Shaping a minibinder against a bacterial lysozyme

This site on a bacterial lysozyme asks a binder to satisfy several kinds of chemistry at once. Charged side chains and exposed backbone groups, which need partners when they lose their water, lie among small nonpolar patches of proline, valine, leucine and phenylalanine. The binder facing them is a helical protein of 73 residues. All structures here are predicted, and the verdicts on binding are computed from them rather than measured.

Target sequence: MRTSQKGIDLIKEFESLHDGDLKKPGLQPKMDPVGIWTEGYGRAMRDDKGNFLKGAGNKAVAEKRATIHTEKEAEDALRQDLAVYENIVAKKINIPITQNQFDALVSHTYNTGGSDGLFKLVNDRAPRASIRDWFLTKYITAQGVKLNGLVRRRKAEADLFFSK

Starting binder sequence: QRLQEELFARYSREEIRRAFLRAFDYYEEYGAGSRRAQRAAALYQKFLRNEPLSEEELEAITNMVEYARELDQ

Predicted starting complex, target first:
Amino acid sequence: MRTSQKGIDLIKEFESLHDGDLKKPGLQPKMDPVGIWTEGYGRAMRDDKGNFLKGAGNKAVAEKRATIHTEKEAEDALRQDLAVYENIVAKKINIPITQNQFDALVSHTYNTGGSDGLFKLVNDRAPRASIRDWFLTKYITAQGVKLNGLVRRRKAEADLFFSK
Amino acid sequence: QRLQEELFARYSREEIRRAFLRAFDYYEEYGAGSRRAQRAAALYQKFLRNEPLSEEELEAITNMVEYARELDQ
């Protein structure tokens, strides 16, 4: 099973499209505040050894290596990047689920790395309230501090999971 | 740690704090709730608590300060 457009659109709501040079035609890579060169919907750029491409001194390298110059290319790259997380969900979920449930679980897994607690609740066919409570109350903090962006993201994922 | 002491000698705590705030503005626009936003928020809490920071975390702070300096002028 692959992520549908609904799942893609959910992820795009929380991973904005990067364009580092509005004066050039097409999308250009952009360095984030910690120095990581980034293209598309938040894809970290890497060197030939797999290390993050970092620092202002690598601008020419980032521009030369960039592969995402249109929104379609950015979305195609996002779909490619999701494959690992789609496989995690597919291996962890042992019951039939809807496309909307799959998309929500992929989005959650993409953002969190995967939650065995959530997968267990789904596999056990736990009550809707229990599954919804997991989405709304877990993976919403960093170092004990609640992040509003995570709260909004988890709510969107829960809404998708339970949508028709 | 020696590297952490060297960083705090090079940049004031106030400048580092302002750099975090600039980074949070970026992530609110380009990745609200992203893994990068989560890591930056977590690092900010460690900084505020004066917790030991890894070499990678110290590098991230250095880059944020340089990023914020570039935006200011």
């Amino acid at each position: 099973m692959r992520t549908s457009q609904k799942g893609i659109d959910l992820i795009k709501e929380f991973e904005s499209l990067h364009d580092g040079d509005l004066k050039k035609p097409g999308l250009q890579p952009k360095m984030d505040p910690v120095g990581i060169w980034t293209e598309g919907y938040g894809r970290a750029m890497r060197d030939d050894k797999g290390n993050f491409l970092k620092g202002a001194g690598n601008k020419a390298v980032a521009e030369k290596r960039a592969t995402i110059h249109t929104e379609k290319e950015a979305e195609d790259a996002l779909r490619q990047d999701l494959a690992v997380y789609e496989n995690i969900v597919a291996k962890k979920i042992n019951i039939p689920i809807t496309q909307n449930q799959f998309d929500a679980l992929v989005s959650h897994t993409y953002n969190t790395g995967g939650s065995d607690g959530l997968f267990k609740l789904v596999n056990d066919r736990a009550p809707r309230a229990s599954i919804r409570d997991w989405f709304l109350t877990k993976y919403i903090t960093a170092q004990g501090v609640k992040l509003n962006g995570l709260v909004r993201r988890r709510k969107a994922e829960a809404d998708l999971f339970f949508s028709k | 740690q020696r590297l952490q002491e060297e960083l705090f000698a090079r940049y004031s705590r106030e400048e580092i704090r302002r750099a975090f705030l600039r980074a949070f503005d970026y992530y609110e626009e380009y990745g609200a709730g992203s893994r990068r936003a989560q890591r930056a928020a977590a690092l900010y809490q460690k900084f505020l608590r004066n917790e030991p920071l890894s070499e990678e975390e110290l590098e991230a702070i250095t880059n944020m300060v340089e990023y914020a300096r570039e935006l200011d002028q």

Substitutions always refer to the binder. Each mutant is made from, and compared with, the best design so far, initially the starting binder.

Is binding preserved, improved or reduced following Y30N/S34T? In a binder loop, Tyr30 lies against target Ser16 and His18 and hydrogen bonds to Lys30 and the Ser16 backbone, while binder Ser34 only grazes the target. Predicted binding is greatly reduced. Thr34 meets target Glu15, but Asn30 hardly reaches the tyrosine's partners, suggesting that a small amide cannot replace the ring.

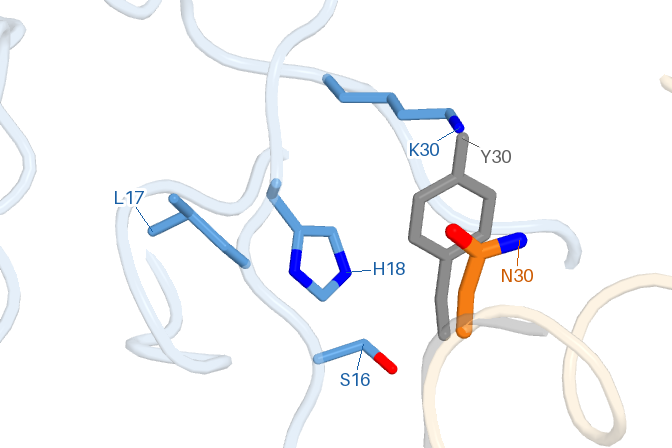
Y30N beside target Ser16, His18 and Lys30, with the old side chain gray, the new one orange and target residues blue. Here and below, any dashes link polar atoms that lie close in one sampled model; the text counts only contacts that most of the models share.

Suppose A42R/N63Y/Y67F were present: would this be a poorer binder? Binder Ala42 touches target Gln143, binder Asn63 hydrogen bonds to the backbone of target Val34, and binder Tyr67 rests on target Pro33. No, it is predicted to be about as good, and the starting design stays. Arg42 and Phe67 keep those partners. Tyr63 spreads over target Val34, Gly35, Lys54 and Gly55, perhaps making up for the lost hydrogen bond.

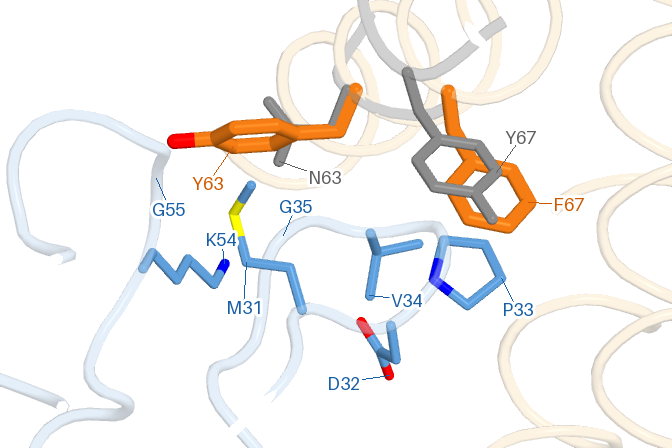
N63Y/Y67F near target Pro33, Val34, Gly35, Lys54 and Gly55.

What does A23F/R36H do to affinity? Binder Ala23 sits against target Pro33, while binder Arg36 forms a salt bridge with target Asp32 and hydrogen bonds to Thr38 and Gly42. It sharply lowers predicted affinity, leaving no reliable bound arrangement. Crowding by phenylalanine and loss of the charge pair are both possible causes.

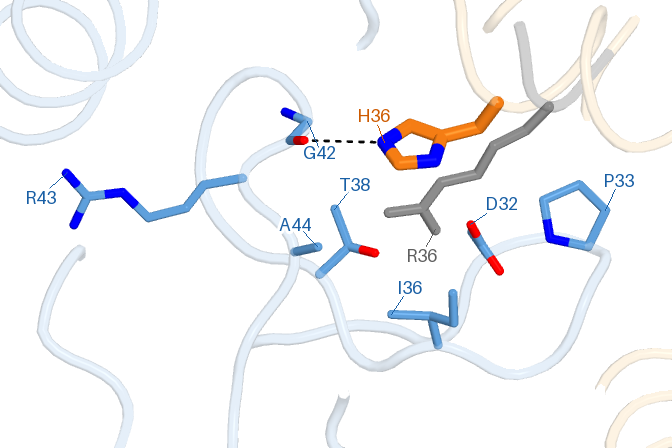
R36H near target Asp32, Thr38 and Gly42.

Does binding hold, rise or fall with E29N/A37W? The backbone of binder Glu29 hydrogen bonds to target Ser16, and binder Ala37 just brushes target Leu147. It falls steeply in the model. Trp37 meets target Ala142, the bond to Ser16 disappears and the binder shifts, possibly to accommodate the bulky ring.

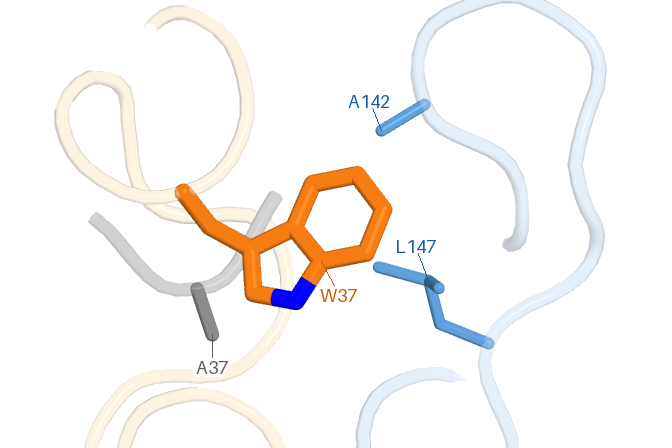
A37W beside target Ala142 and Leu147.

Would R35E/N63L make a poorer binder? Arg35, in the binder's third helix, hydrogen bonds to the backbone of target Tyr110 and Asn111, as binder Asn63 does to target Val34. Yes, a far poorer one is predicted. Glu35 finds no lasting partner, and Leu63 touches target Gly35 and Gly55. Neither side chain can donate a hydrogen bond to a backbone carbonyl, which may contribute.

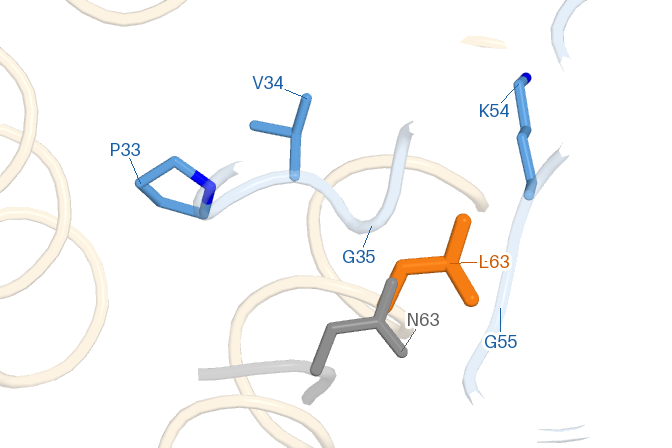
N63L near target Val34, Gly35 and Gly55.

What happens to affinity with N63V alone? The original asparagine, in the binder's fourth helix, covers target Val34 and Gly35 besides making its hydrogen bond. Predicted affinity drops sharply. Val63 touches only Val34, and the salt bridge from binder Glu59 to target Lys54 goes too. Short, branched valine seems to surrender the hydrogen bond without offering extra surface in return.

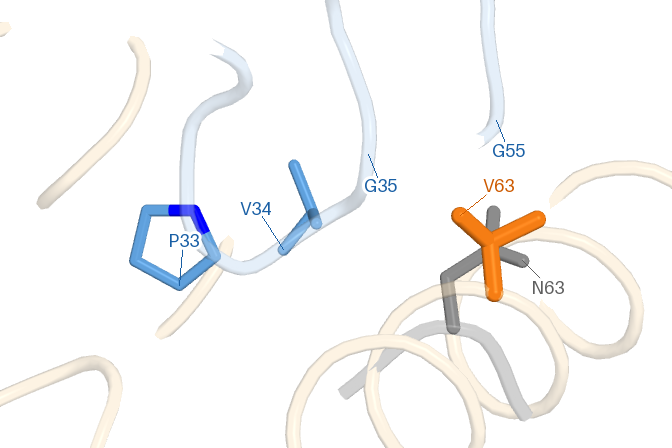
N63V beside target Val34 and Gly35.

Is binding preserved, improved or reduced by E56D/M64L/Y67F? In that same binder helix, Glu56 has no stable partner, Met64 lies on target Pro33 and Val34, and binder Tyr67 also meets Pro33. Modelled binding is reduced. Leu64 retains methionine's contacts, Phe67 touches target Asp32 and Pro33, and Asp56 skims target Lys54. These contacts do not readily explain the decline.

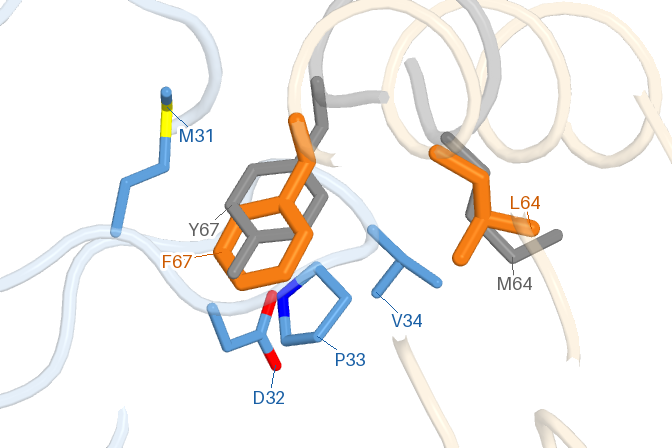
M64L/Y67F near target Asp32, Pro33 and Val34.

Suppose only Y67F were present, removing the hydroxyl from the ring on target Pro33: would binding suffer? No, it is expected to be about the same, and the mutant is not kept. Phe67 still rests on the proline, so the hydroxyl appears dispensable in this setting, although hydrogen bonds to target Ser16 and Gln143 lapse elsewhere.

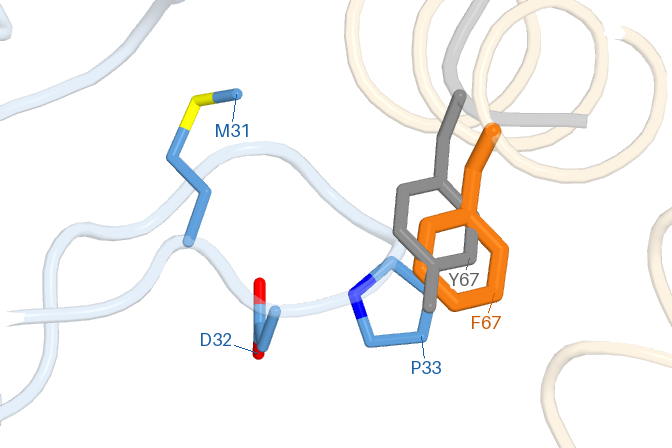
Y67F near target Met31, Asp32 and Pro33.

What does A32P do to affinity? Binder Ala32 lies in the loop, in glancing contact with target Phe14, Gly149, Arg152 and Arg153. It leaves predicted affinity essentially alone, so the starting design remains. Pro32 settles against Phe14, a reasonable pairing of nonpolar rings that is apparently insufficient by itself.

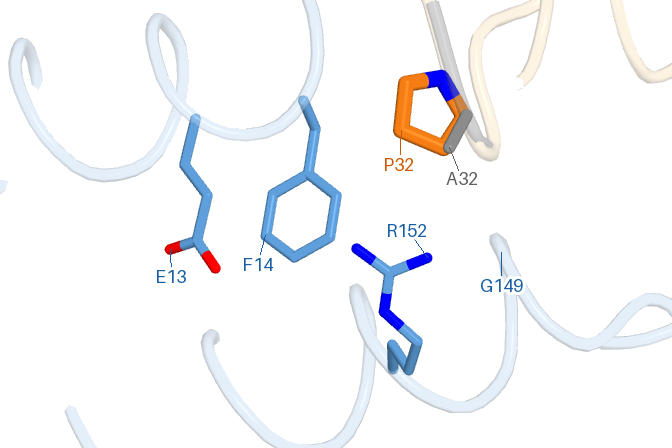
A32P near target Phe14, Gly149 and Arg152.

Is binding maintained, strengthened or weakened after R35S/K46Q? Binder Arg35 bonds to the target backbone at Tyr110 and Asn111, whereas binder Lys46 has no consistent contact. It is predicted to be much weaker, and the complex cannot be placed with confidence. Serine is probably too short to stand in for arginine, though K46Q may share responsibility.

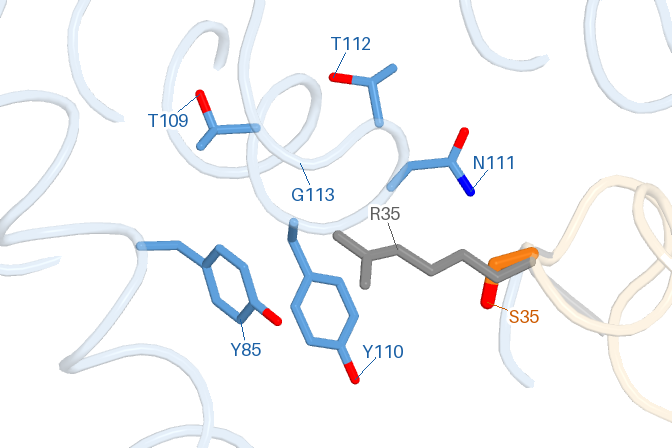
R35S, laid onto the earlier design's pose, near target Tyr110 and Asn111.

Would the binder be poorer with Y26L/R49E? Binder Tyr26 hydrogen bonds to target His18 and lies across Lys30, Asp32 and Pro33, while binder Arg49 hydrogen bonds to target Gln143. Yes, much poorer by prediction, with no dependable docking position. Removing a broad ring and reversing a charge could each be costly.

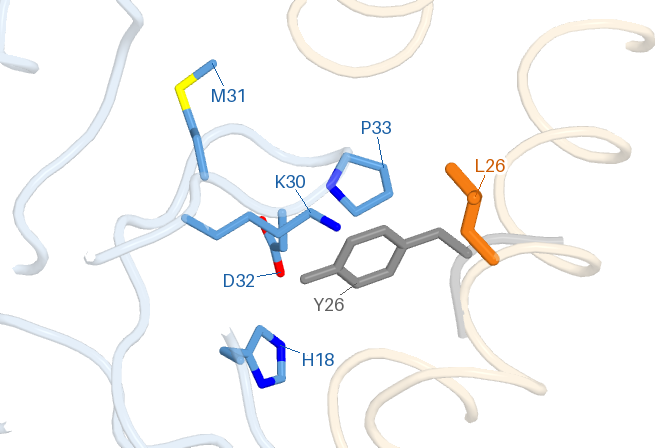
Y26L, laid onto the earlier design's pose, near target His18, Lys30, Asp32 and Pro33.

How does S34A/Q38M affect affinity? Binder Ser34 makes only marginal contact, but binder Gln38 hydrogen bonds to target Asn111 and touches Leu150. Computed affinity falls a long way. Ala34 gains a backbone bond to Asn111, while Met38 turns to target Thr112 and Tyr139. Binder positions 33, 35 and 38 all lose their bonds to Asn111, which probably outweighs the gain.

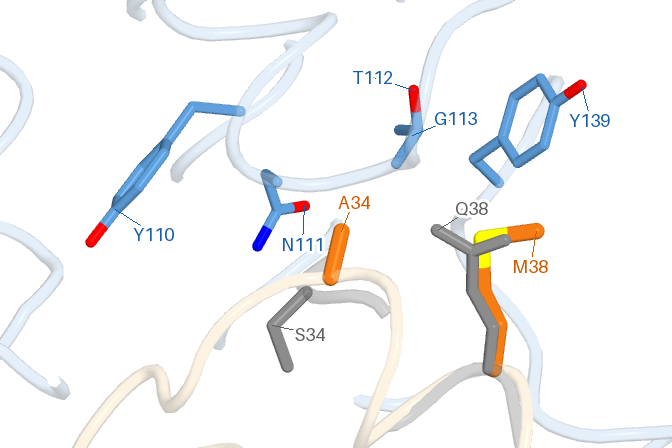
S34A/Q38M near target Asn111, Thr112 and Tyr139, with the old binder laid onto the new pose.

Is binding preserved, improved or reduced following A42R/I61L? Binder Ala42 touches target Gln143, and binder Ile61 has no regular contact with the target. Predicted binding is greatly reduced. Arg42 reaches target Ala142 as well as Gln143, while binder Arg35 and Arg49 lose some hydrogen bonding. The contacts give no clear explanation, although Leu61 might disturb the binder's own packing.

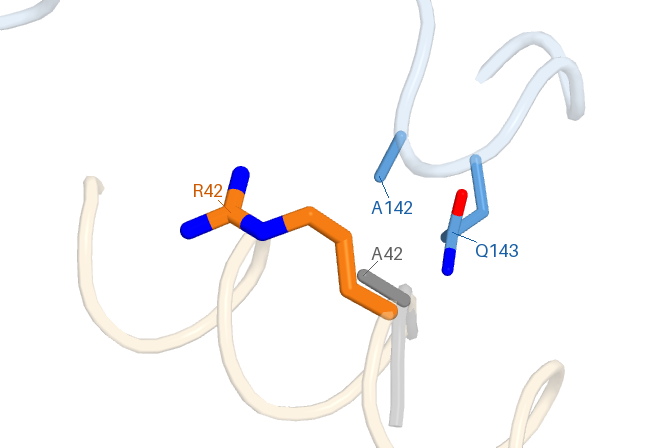
A42R beside target Ala142 and Gln143.

Suppose A32P/A42R replaced the alanines that graze target Phe14 and touch target Gln143: would this be a poorer binder? No, a better one is predicted, and it becomes the best design so far. Pro32 lies on Phe14, and Arg42 runs along target Ala142 and Gln143. Since proline alone changes little, a stiffer loop and wider packing may work together. Binder Arg35 and Arg49 lose the same hydrogen bonds as in the previous mutant, so those losses alone are unlikely to explain that result.

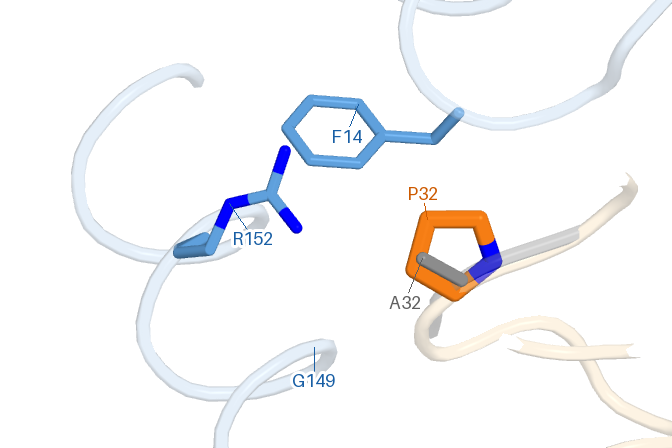
A32P beside target Phe14, Gly149 and Arg152.

What does adding L21G/R36A/N63Y do to affinity? Binder Leu21 has no steady partner, binder Arg36 pairs with target Asp32, and binder Asn63 bonds to target Val34. It raises predicted affinity, and all three substitutions are carried forward. Ala36 gives up the salt bridge, while Tyr63 covers target Val34, Gly35, Lys54 and Gly55. Glycines leave backbone exposed for a flat ring to lie on, a plausible benefit, though the credit cannot be assigned to one substitution. The salt bridge is evidently dispensable here.

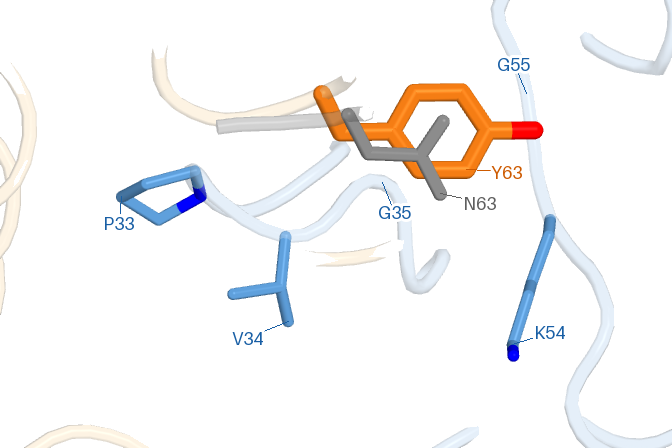
N63Y near target Val34, Gly35, Lys54 and Gly55.

Does binding hold, rise or fall with Q45G? Gln45, in the binder's third helix, leans on target Gln143 and Val145. It rises in the model, making this the best design so far. Gly45 scarcely touches either residue, but binder Ala41 and Tyr44 now meet Val145, and binder Arg49 regains a hydrogen bond to Gln143. Removing the side chain may let its neighbours approach more closely, despite glycine's usual cost in a helix.

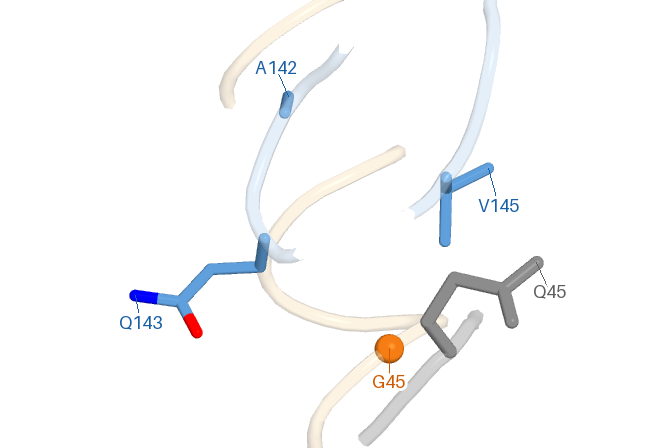
Q45G near target Ala142, Gln143 and Val145.

Would Y67F make this updated design a poorer binder? Binder Tyr67 still rests on target Pro33. Yes, the prediction is far poorer, and tyrosine stays. Phe67 loses stable contact, and hydrogen bonds from binder Arg35 and Arg49 to target Tyr110 and Gln143 disappear. A substitution tolerated earlier is now costly, perhaps because the intervening changes alter how the helix sits.

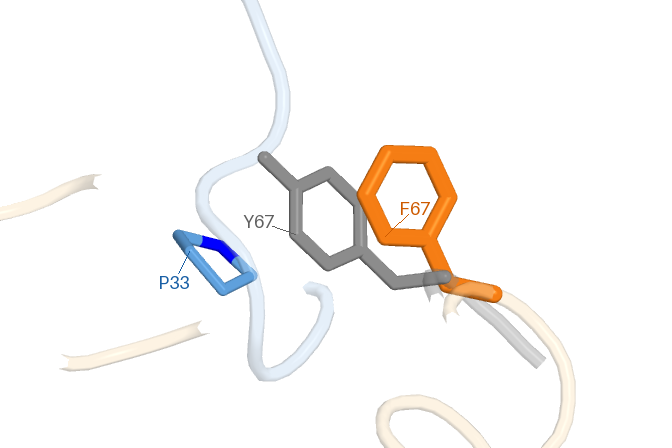
Y67F beside target Pro33.

What does M64L do to affinity? Binder Met64 lies against target Pro33 and Val34, with a backbone hydrogen bond to the proline. It leaves expected affinity about where it is, and methionine is retained. Leu64 makes the same contacts, suggesting that either nonpolar side chain suits this patch.

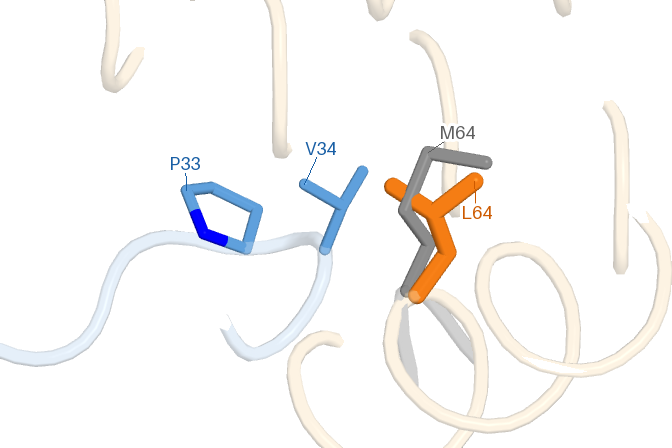
M64L beside target Pro33 and Val34.

The best design overall carries L21G/A32P/R36A/A42R/Q45G/N63Y. It has a confidently modelled interface and is predicted to bind far better than the starting binder.

Final binder sequence: QRLQEELFARYSREEIRRAFGRAFDYYEEYGPGSRAAQRAARLYGKFLRNEPLSEEELEAITYMVEYARELDQ

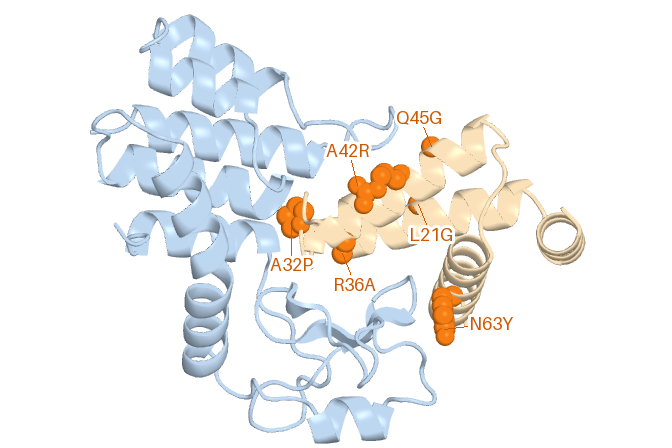
The whole final complex, with the target pale blue, the binder pale orange and side chains that differ from the start shown as orange spheres.

The predictions favor a binder that surrounds target Pro33 and Val34 with rings and nonpolar surface: tyrosines at binder positions 26, 27, 63 and 67, alanines at 23 and 60, and methionine or leucine at 64. In the binder loop, they favor Tyr30 against target His18 and Lys30, and Pro32 against target Phe14, the latter together with Arg42 in the next helix. Glycine at binder position 45 appears to make room for packing around target Val145.

Polar contacts complete the modelled interface. Binder Arg35, Gln38 and Arg49 hydrogen bond to target Tyr110, Asn111 and Gln143, respectively, while binder glutamates pair with target Arg152 and Lys54. The predictions argue against valine at binder position 63 and, in the improved design, phenylalanine at 67. Less directly, because these substitutions come in pairs, they discourage bulky rings at 23 and 37 and the replacement of binder Tyr26, Tyr30, Arg35, Gln38 or Arg49.